Changes to an antibody Fv against a RelE/ParE family toxin

The target was a type II toxin-antitoxin system RelE/ParE family toxin from Veillonella.

Target sequence: MEDTAYRIIIMAQADQALHHIVLHVKQSFSNETAKSVYQEIKDRILLLADNPYMGMIPRHTVLRNKNYRMLIINKNIILYRVFDDEKEVRIYNIFSQRQDYLQLLQGL

Starting Fv, with heavy (HC) and light (LC) chains each numbered sequentially: VH: EVQLVQSGRGLVRPGGSLRLSCAASGFAFYFHNMSWVRQGPGMGLEWVSTISDDGGSTYYVDSVKGRFTISRDNSKDTLFLHMTSLRAEDTAVYYCAKSLDLRPPAGFFDSWGQGTLVTVSS VL: DIVMTQSPSTLSASVGDRVTITCRASQSIGSDLAWYQQKPGKAPKLLMYKASILHTGVPSRFSGSGSGTEFTLTISSLQTDDFATYYCQKYGSFPLTFGPGTKVEIK

The two are predicted to dock like this:
Amino acid sequence: MEDTAYRIIIMAQADQALHHIVLHVKQSFSNETAKSVYQEIKDRILLLADNPYMGMIPRHTVLRNKNYRMLIINKNIILYRVFDDEKEVRIYNIFSQRQDYLQLLQGL
Amino acid sequence: EVQLVQSGRGLVRPGGSLRLSCAASGFAFYFHNMSWVRQGPGMGLEWVSTISDDGGSTYYVDSVKGRFTISRDNSKDTLFLHMTSLRAEDTAVYYCAKSLDLRPPAGFFDSWGQGTLVTVSS
Amino acid sequence: DIVMTQSPSTLSASVGDRVTITCRASQSIGSDLAWYQQKPGKAPKLLMYKASILHTGVPSRFSGSGSGTEFTLTISSLQTDDFATYYCQKYGSFPLTFGPGTKVEIK
Repeated sequence: MEDTAYRIIIMAQADQALHHIVLHVKQSFSNETAKSVYQEIKDRILLLADNPYMGMIPRHTVLRNKNYRMLIINKNIILYRVFDDEKEVRIYNIFSQRQDYLQLLQGL
Repeated sequence: EVQLVQSGRGLVRPGGSLRLSCAASGFAFYFHNMSWVRQGPGMGLEWVSTISDDGGSTYYVDSVKGRFTISRDNSKDTLFLHMTSLRAEDTAVYYCAKSLDLRPPAGFFDSWGQGTLVTVSS
Repeated sequence: DIVMTQSPSTLSASVGDRVTITCRASQSIGSDLAWYQQKPGKAPKLLMYKASILHTGVPSRFSGSGSGTEFTLTISSLQTDDFATYYCQKYGSFPLTFGPGTKVEIK
């Protein structure tokens, strides 16, 4: 029997990044805006359970060759990989600003 | 860094009540299912209860159903266990724990609180 | 409910020994198994999940294998820091169930 849904594993670095994004919004805007931001990110990440390959394939050959995928949610970039044998999606990092991600790509 | 800091009362008589709390920091609390796991004196680990990220679903080991209530306050990043009708066999160290697995609700526990000893005795 | 068992209940070994601990499930759980290390007076620490995936920071002398109903935790070269009780845990469906534990004593 097969369960078609994938588990979603958030790695420590991604979890910390997500926490900092939410805190920044809470401090800069409001508690209500922060709640809206993390609800949107959560809902999109959870879609990966049934749609593990919905994220885009990175342009950079290094990231592509390591089977990374990217899910873009407004200004946030979710870097993840799919492990079909384990039926898992692993969230490795979250970049709160597009400029930070673009600098990472240029350094690769 | 992930921290789960527990508080609550340590001593209660049979039939009594106690409320445990677990304050979270360093991770996106709202994204995680949270759990309580207990360990009796000289005993192994026993899962007690799990609550979904939004608090909409709760799950309990059979021995505590109807007596224990798990809850969370996502505005304060705090997990609770309200225990009633306590029995001697509920004597244990109670740990709060979180999982890396975001998919509801069953998982494994990568971070644990320091534990709260609950003693139920006459 | 799925019953988890572990063998041996207690194991004595010397530093440098290869140590193997077995966990068995009463029904197939696929690979939905985690291993924990617990030292006296401390909370458990996650060693690995999905039967064989090491958690961040866990030394490479720890390894896991198995699927279905039989799983093993192996310590390739026992160190003094490895004196502890080890628990397996089934996950993936409720109830979440721990094995009874294996105490590793260094002699």

All structures and binding effects below were computed, and experiments would be needed to confirm them.

Mutant 1 combined HC Y30F, HC D53E and LC D32Y. HC Y30 had touched target Y38, Q39 and K42, hydrogen-bonding to Q39, while the two aspartates formed salt bridges with target K42 and R7, respectively. The set was predicted to strengthen binding and became the incumbent. HC F30 touched only Y38, HC E53 kept its bridge, and LC Y32 lay against R7. LC K50 was no longer close to R7, so reduced charge repulsion may have contributed.

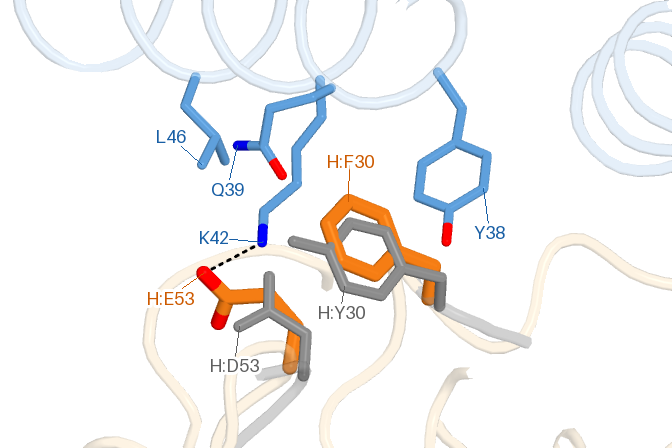
HC Y30F and D53E with target Y38, Q39 and K42; old side chains are gray, new ones orange and target residues blue. Here and below, any dashes link polar atoms that lie close in one sampled model; some don't hold up in repeat predictions, and the text doesn't count them.

Mutant 2 carried HC F30R, HC L102I and LC Y32F. The old aromatics had contacted target Y38 and R7, and HC L102 had rested on target I8 and I10, pairing backbones with I8. It was expected to be a much weaker binder. No reliable pose emerged, leaving the cause unresolved.

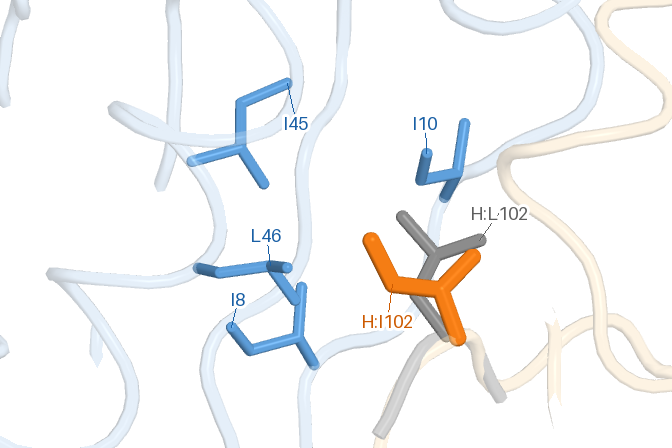
HC L102I among target I8, I10, I45 and L46.

Mutant 3 made HC E53D and D101E, at acids bridged to target K42 and R7, respectively. The pair was predicted to be advantageous and was carried forward. Both bridges persisted, HC D53 gained a hydrogen bond to target Y38, and HC A28 and R103 bonded to the backbones of target D15 and Y6. With charges unchanged, side-chain reach probably mattered, though neither change was isolated.

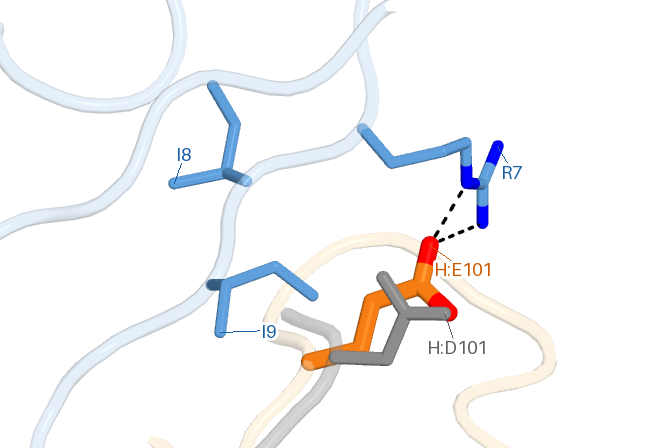
HC D101E beside target R7, I8 and I9.

Mutant 4 introduced HC F30Y, E101D and P104K. In the incumbent, HC F30 touched target V22 and Y38, HC E101 bridged to R7, and the HC P104 backbone bonded to R7. Binding was predicted to weaken. HC Y30 bonded to target Q39 and HC K104 paired with target D3, but the R7 salt bridge and the backbone bond between HC L100 and target I10 disappeared. Those losses plausibly outweighed the gains.

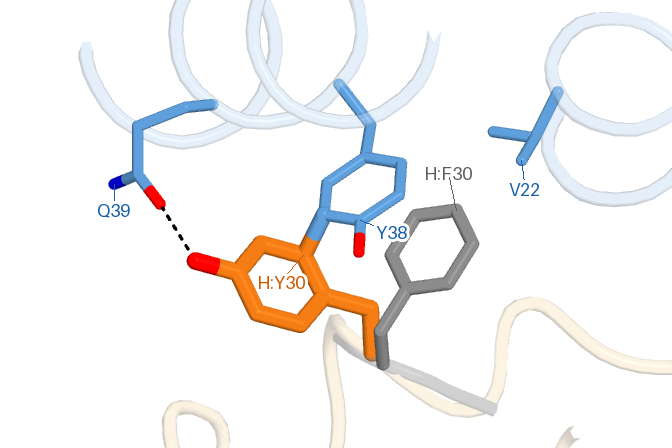
HC F30Y with target V22, Y38 and Q39.

Mutant 5 tested HC G26Y, E101I and L102I. The glycine had grazed target Q16 and H19, the glutamate had engaged R7 and I9, and the leucine I8 and I10. The combination was predicted to be damaging. HC I102 preserved its contacts and HC Y26 stayed peripheral, whereas uncharged HC I101 lost R7, the likeliest cost.

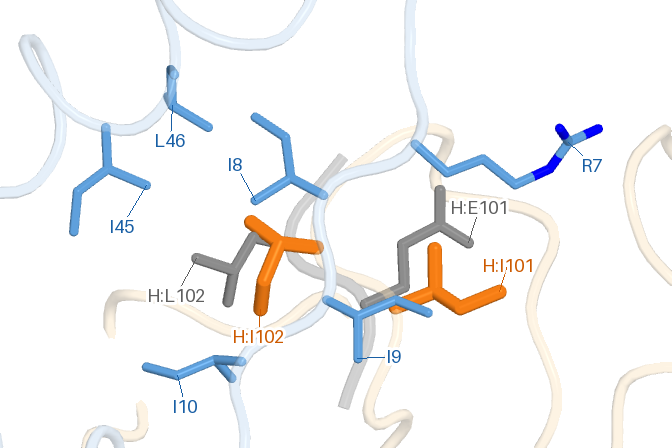
HC L102I and E101I along target R7, I8, I9 and I10.

Mutant 6 paired HC G26V, at the fringe near target Q16 and H19, with HC L102P, where leucine shared a backbone hydrogen bond with target I8. A far weaker binder was expected. The complex could not be modelled confidently. Proline lacks an amide hydrogen and restricts the backbone, so it may have disrupted pairing with the target strand.

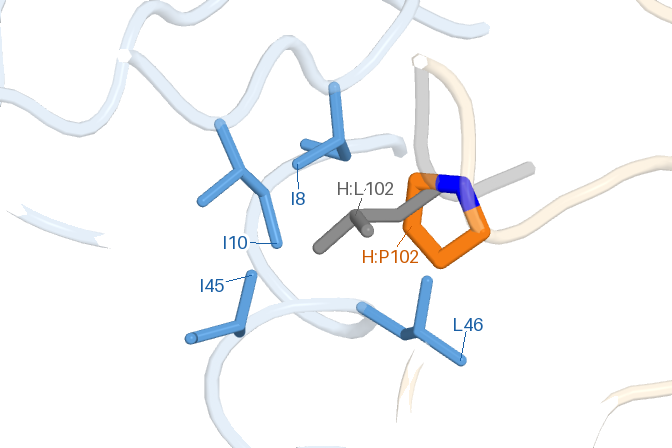
HC L102P near target I8, I10, I45 and L46.

Mutant 7 contained HC L100F and F108G. The leucine had rested on target I9 and paired backbones with I10, while the phenylalanine only brushed I9. These changes were predicted to weaken binding. HC F100 kept both interactions, but HC G108 made no stable contact, and HC F27 and A28 each lost an interaction with target D15. Glycine may have loosened the loop, although added bulk at HC 100 could also have mattered.

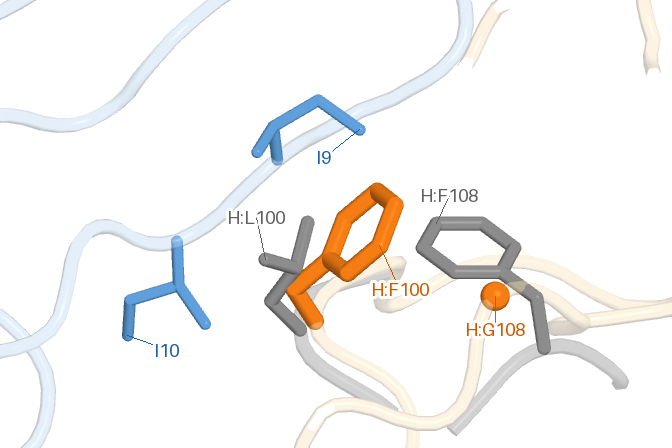
HC L100F and F108G with target I9 and I10.

Mutant 8 brought together HC F31W, H32V and F108I. HC F31 had nestled among target L18, Y38, I41, K42 and I45, HC H32 had hydrogen-bonded to D15, and HC F108 had skimmed I9. The set was predicted to be severely damaging, and gave no dependable pose. Tryptophan may have overfilled the patch between the helices, and valine could not supply histidine's side-chain hydrogen bond.

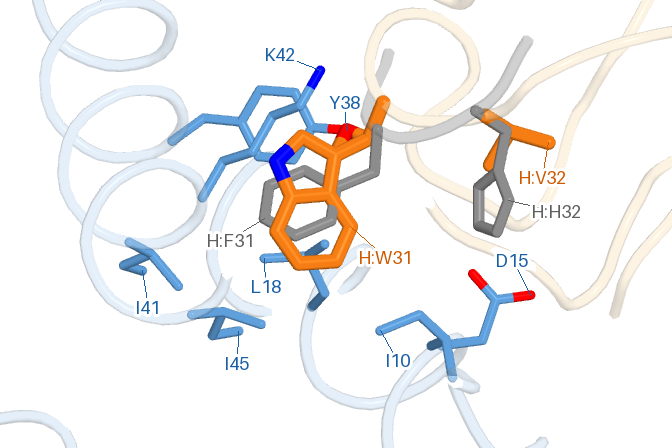
HC F31W and H32V with target D15, L18, Y38, I41, K42 and I45.

Mutant 9 made HC F27H and L100T, replacing side chains that lay against target D15 and I9, respectively. Binding was predicted to weaken greatly. Both positions retained their backbone bonds, to target H19 and I10, but lost their side-chain packing. Backbone bonds alone apparently could not compensate for these smaller, more polar residues.

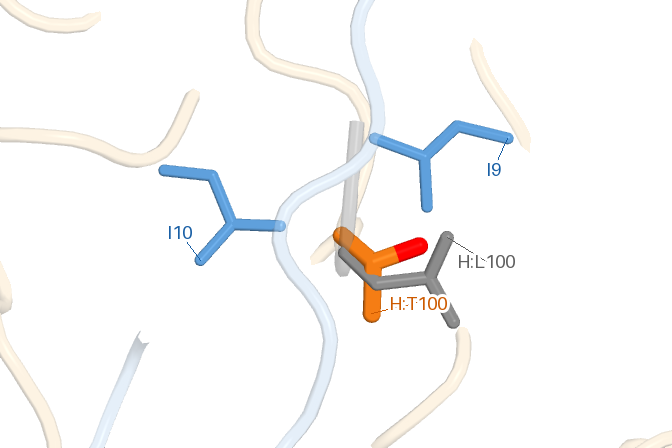
HC L100T beside target I9 and I10.

Mutant 10 combined HC F30L and L102I, whose predecessors had touched target V22 and Y38, and I8 and I10, respectively. It was expected to be a weaker binder. HC L30 kept Y38 but lost V22, HC I102 added target L46, and HC A28 lost its backbone pairing with D15. Leucine perhaps covered the helical surface less well than an aromatic ring.

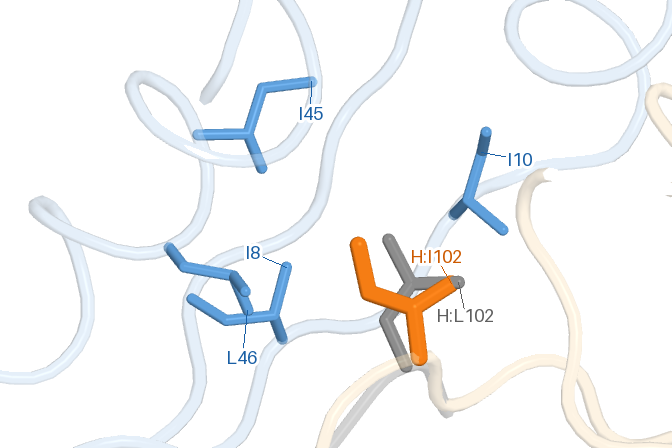
HC L102I with target I8, I10, I45 and L46.

Mutant 11 carried HC F30Y, S52I and E101D. The phenylalanine had contacted target V22 and Y38, the serine nothing consistently, and the glutamate R7 and I9. Together they were predicted to be damaging. HC D101 retained the R7 bridge this time, HC Y30 exchanged V22 for Q39 and K42, and HC I52 stayed unengaged. Lost contacts from HC A28 to target D15 and LC Y49 to target I9 suggested a poorer overall fit.

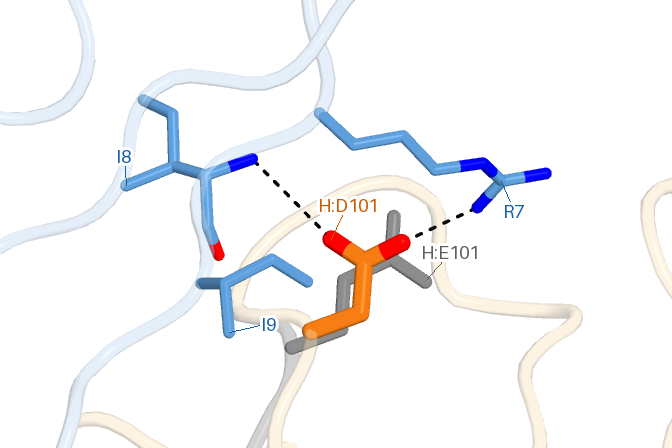
HC E101D next to target R7, I8 and I9.

Mutant 12 joined HC F30Y, at the contact with target V22 and Y38, to HC E101D and P104R, at residues bonded to target R7. The prediction was for much weaker binding. HC Y30 held both neighbors, but the R7 bridge and the HC L100 backbone bond to target I10 were lost. HC R104 bonded to the target A5 backbone while placing positive charge near R7, probably adding repulsion.

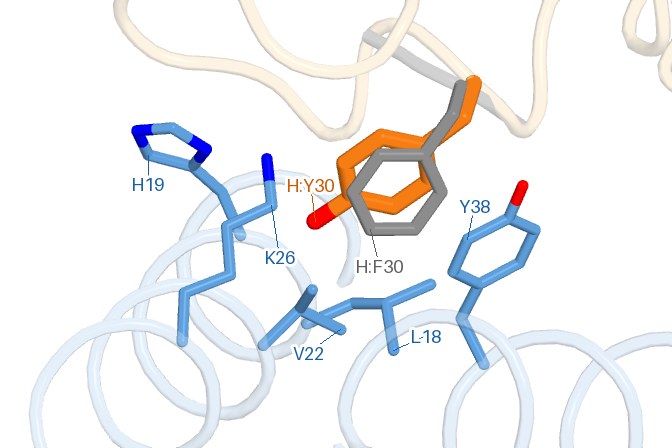
HC F30Y amid target L18, V22, K26 and Y38.

Mutant 13 tested HC G26D and LC I53V. The glycine had lightly touched target Q16 and H19, and the isoleucine had leaned on target E86. Both together were predicted to be tolerated, with binding about unchanged, and the incumbent stayed. HC D26 remained marginal and LC V53 merely grazed target E86 and R90, suggesting that these edge contacts contributed little.

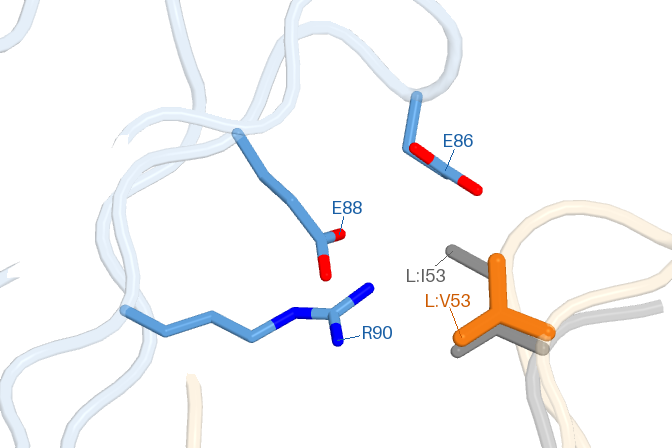
LC I53V near target E86, E88 and R90.

Mutant 14 introduced HC K98D, HC P105A and LC Y49V. The lysine and proline had made glancing contacts with target D15 and R7, while the tyrosine touched target I9 and hydrogen-bonded to E88. This was predicted to weaken binding sharply. Without a trustworthy pose, repulsion from D15 and loss of the tyrosine contacts remained only possible explanations.

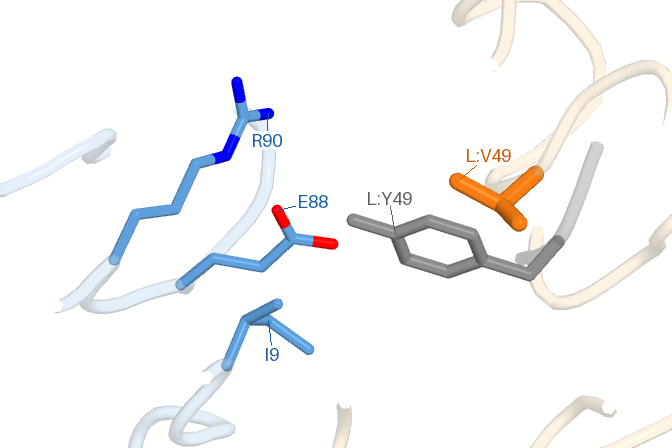
LC Y49V with target I9, E88 and R90.

Mutant 15 comprised HC F27L, HC S52G and LC G92D. Only the phenylalanine had steadily engaged the target, lying on D15 and bonding to H19 through its backbone. The mutant was expected to be a stronger binder and became the incumbent. HC L27 kept the H19 bond, the LC D92 backbone bonded to target R7, and HC A28 and F30 reached target V22 and K42 as several D15 contacts lapsed. Better seating on the helices or extra negative charge near R7 may have helped.

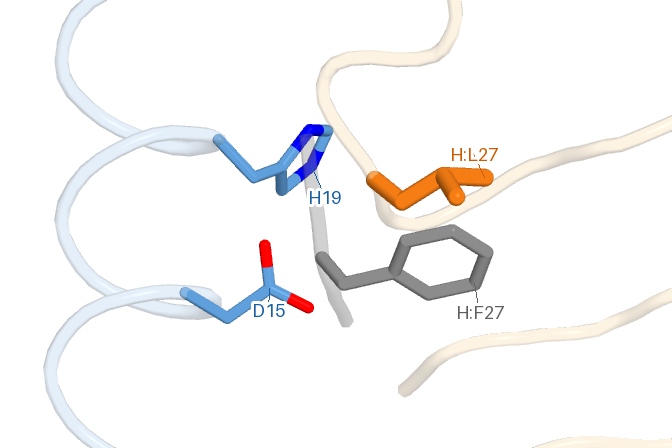
HC F27L beside target D15 and H19.

Mutant 16 made HC F30Y and LC Y32N. HC F30 now touched target Y38, Q39 and K42, while LC Y32 lay against target R7 and bonded to the E86 backbone. The pair was predicted to be damaging. The pose shifted, HC Y30 settled on target V22 and Y38, and LC N32 lost stable contact. Asparagine was probably too short to replace the ring beside R7.

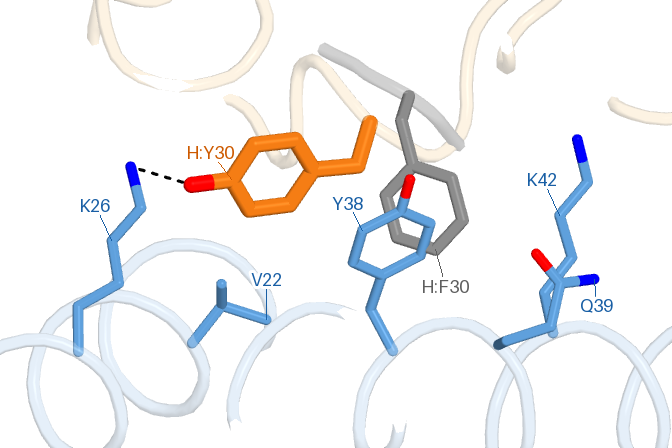
HC F30Y with target V22, Y38, Q39 and K42.

Mutant 17 combined HC E101F, replacing the salt-bridge partner of target R7, with LC Y49F, at a tyrosine now only brushing target I9 and M11. It was expected to be a far weaker binder. HC F101 rested on R7 and I9, and LC F49 had no lasting contact. As with isoleucine at HC 101, a hydrophobic side chain seemed a poor substitute for charge pairing.

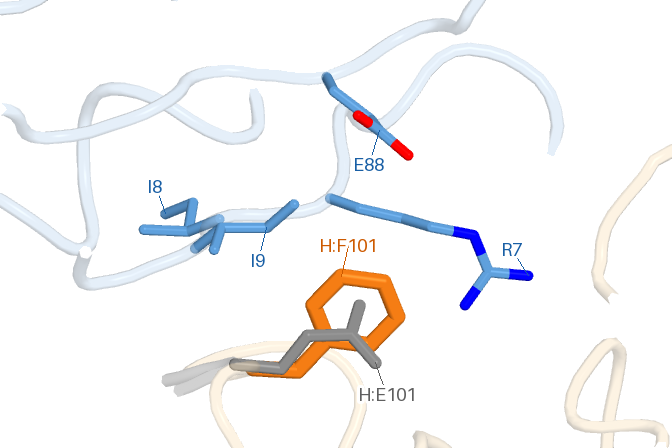
HC E101F among target R7, I8, I9 and E88.

Mutant 18 carried HC F30H, LC Y32W and LC H55L. The phenylalanine had contacted target Y38, Q39 and K42, the tyrosine R7 and E86, and the histidine, faintly, A12. Weaker binding was predicted. HC H30 kept only Y38, LC W32 kept R7 without the E86 bond, and LC L55 disengaged. Reduced helix coverage and the missing tyrosine hydroxyl were plausible causes.

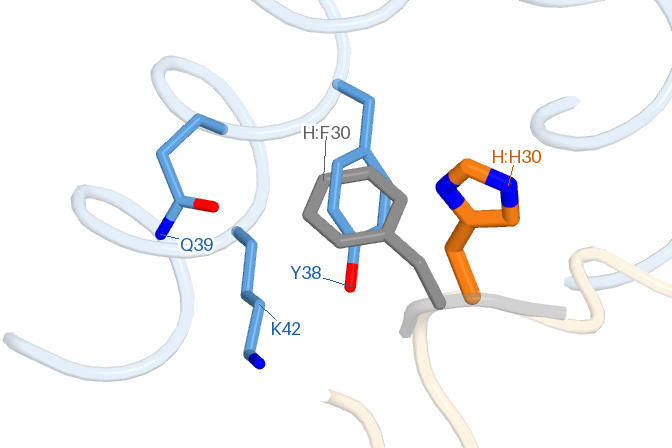
HC F30H beside target Y38, Q39 and K42.

The best design was mutant 15, carrying HC F27L, Y30F, S52G and D101E with LC D32Y and G92D. It was predicted to bind much more strongly than the starting Fv, through a confidently modelled interface.

Final sequence: VH: EVQLVQSGRGLVRPGGSLRLSCAASGLAFFFHNMSWVRQGPGMGLEWVSTIGDDGGSTYYVDSVKGRFTISRDNSKDTLFLHMTSLRAEDTAVYYCAKSLELRPPAGFFDSWGQGTLVTVSS VL: DIVMTQSPSTLSASVGDRVTITCRASQSIGSYLAWYQQKPGKAPKLLMYKASILHTGVPSRFSGSGSGTEFTLTISSLQTDDFATYYCQKYDSFPLTFGPGTKVEIK

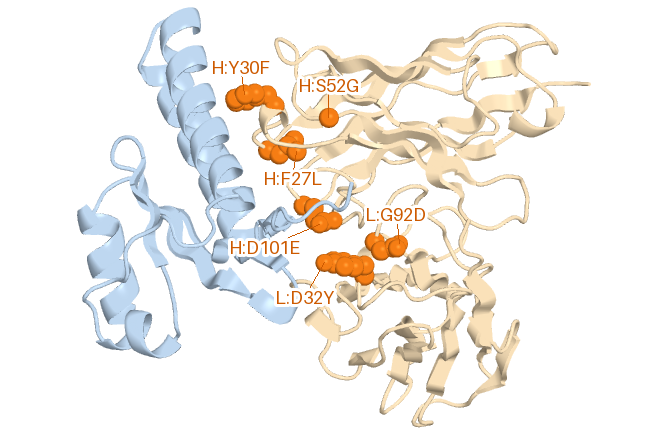
The final complex, with the target pale blue, the binder pale orange and side chains that differ from the start as orange spheres.

Overall, the predictions favored gripping both the target's strand and its helices. Along the strand, leucines at HC 100 and 102 supplied hydrophobic packing and backbone bonds to target I10 and I8. Target R7 was best served by glutamate at HC 101 and tyrosine at LC 32, with LC D92 nearby. On the helices, the preferred residues were phenylalanines at HC 30 and 31, covering target L18, V22, Y38 and I41, with an acid at HC 53 for target K42, and HC H32 and K98 for target D15.

The predictions disfavored proline at HC 102, hydrophobic residues or the shorter aspartate at HC 101, positive charge at HC 104, and replacement of either phenylalanine on the helices. Because every mutant combined changes, these preferences remained inferences about individual positions.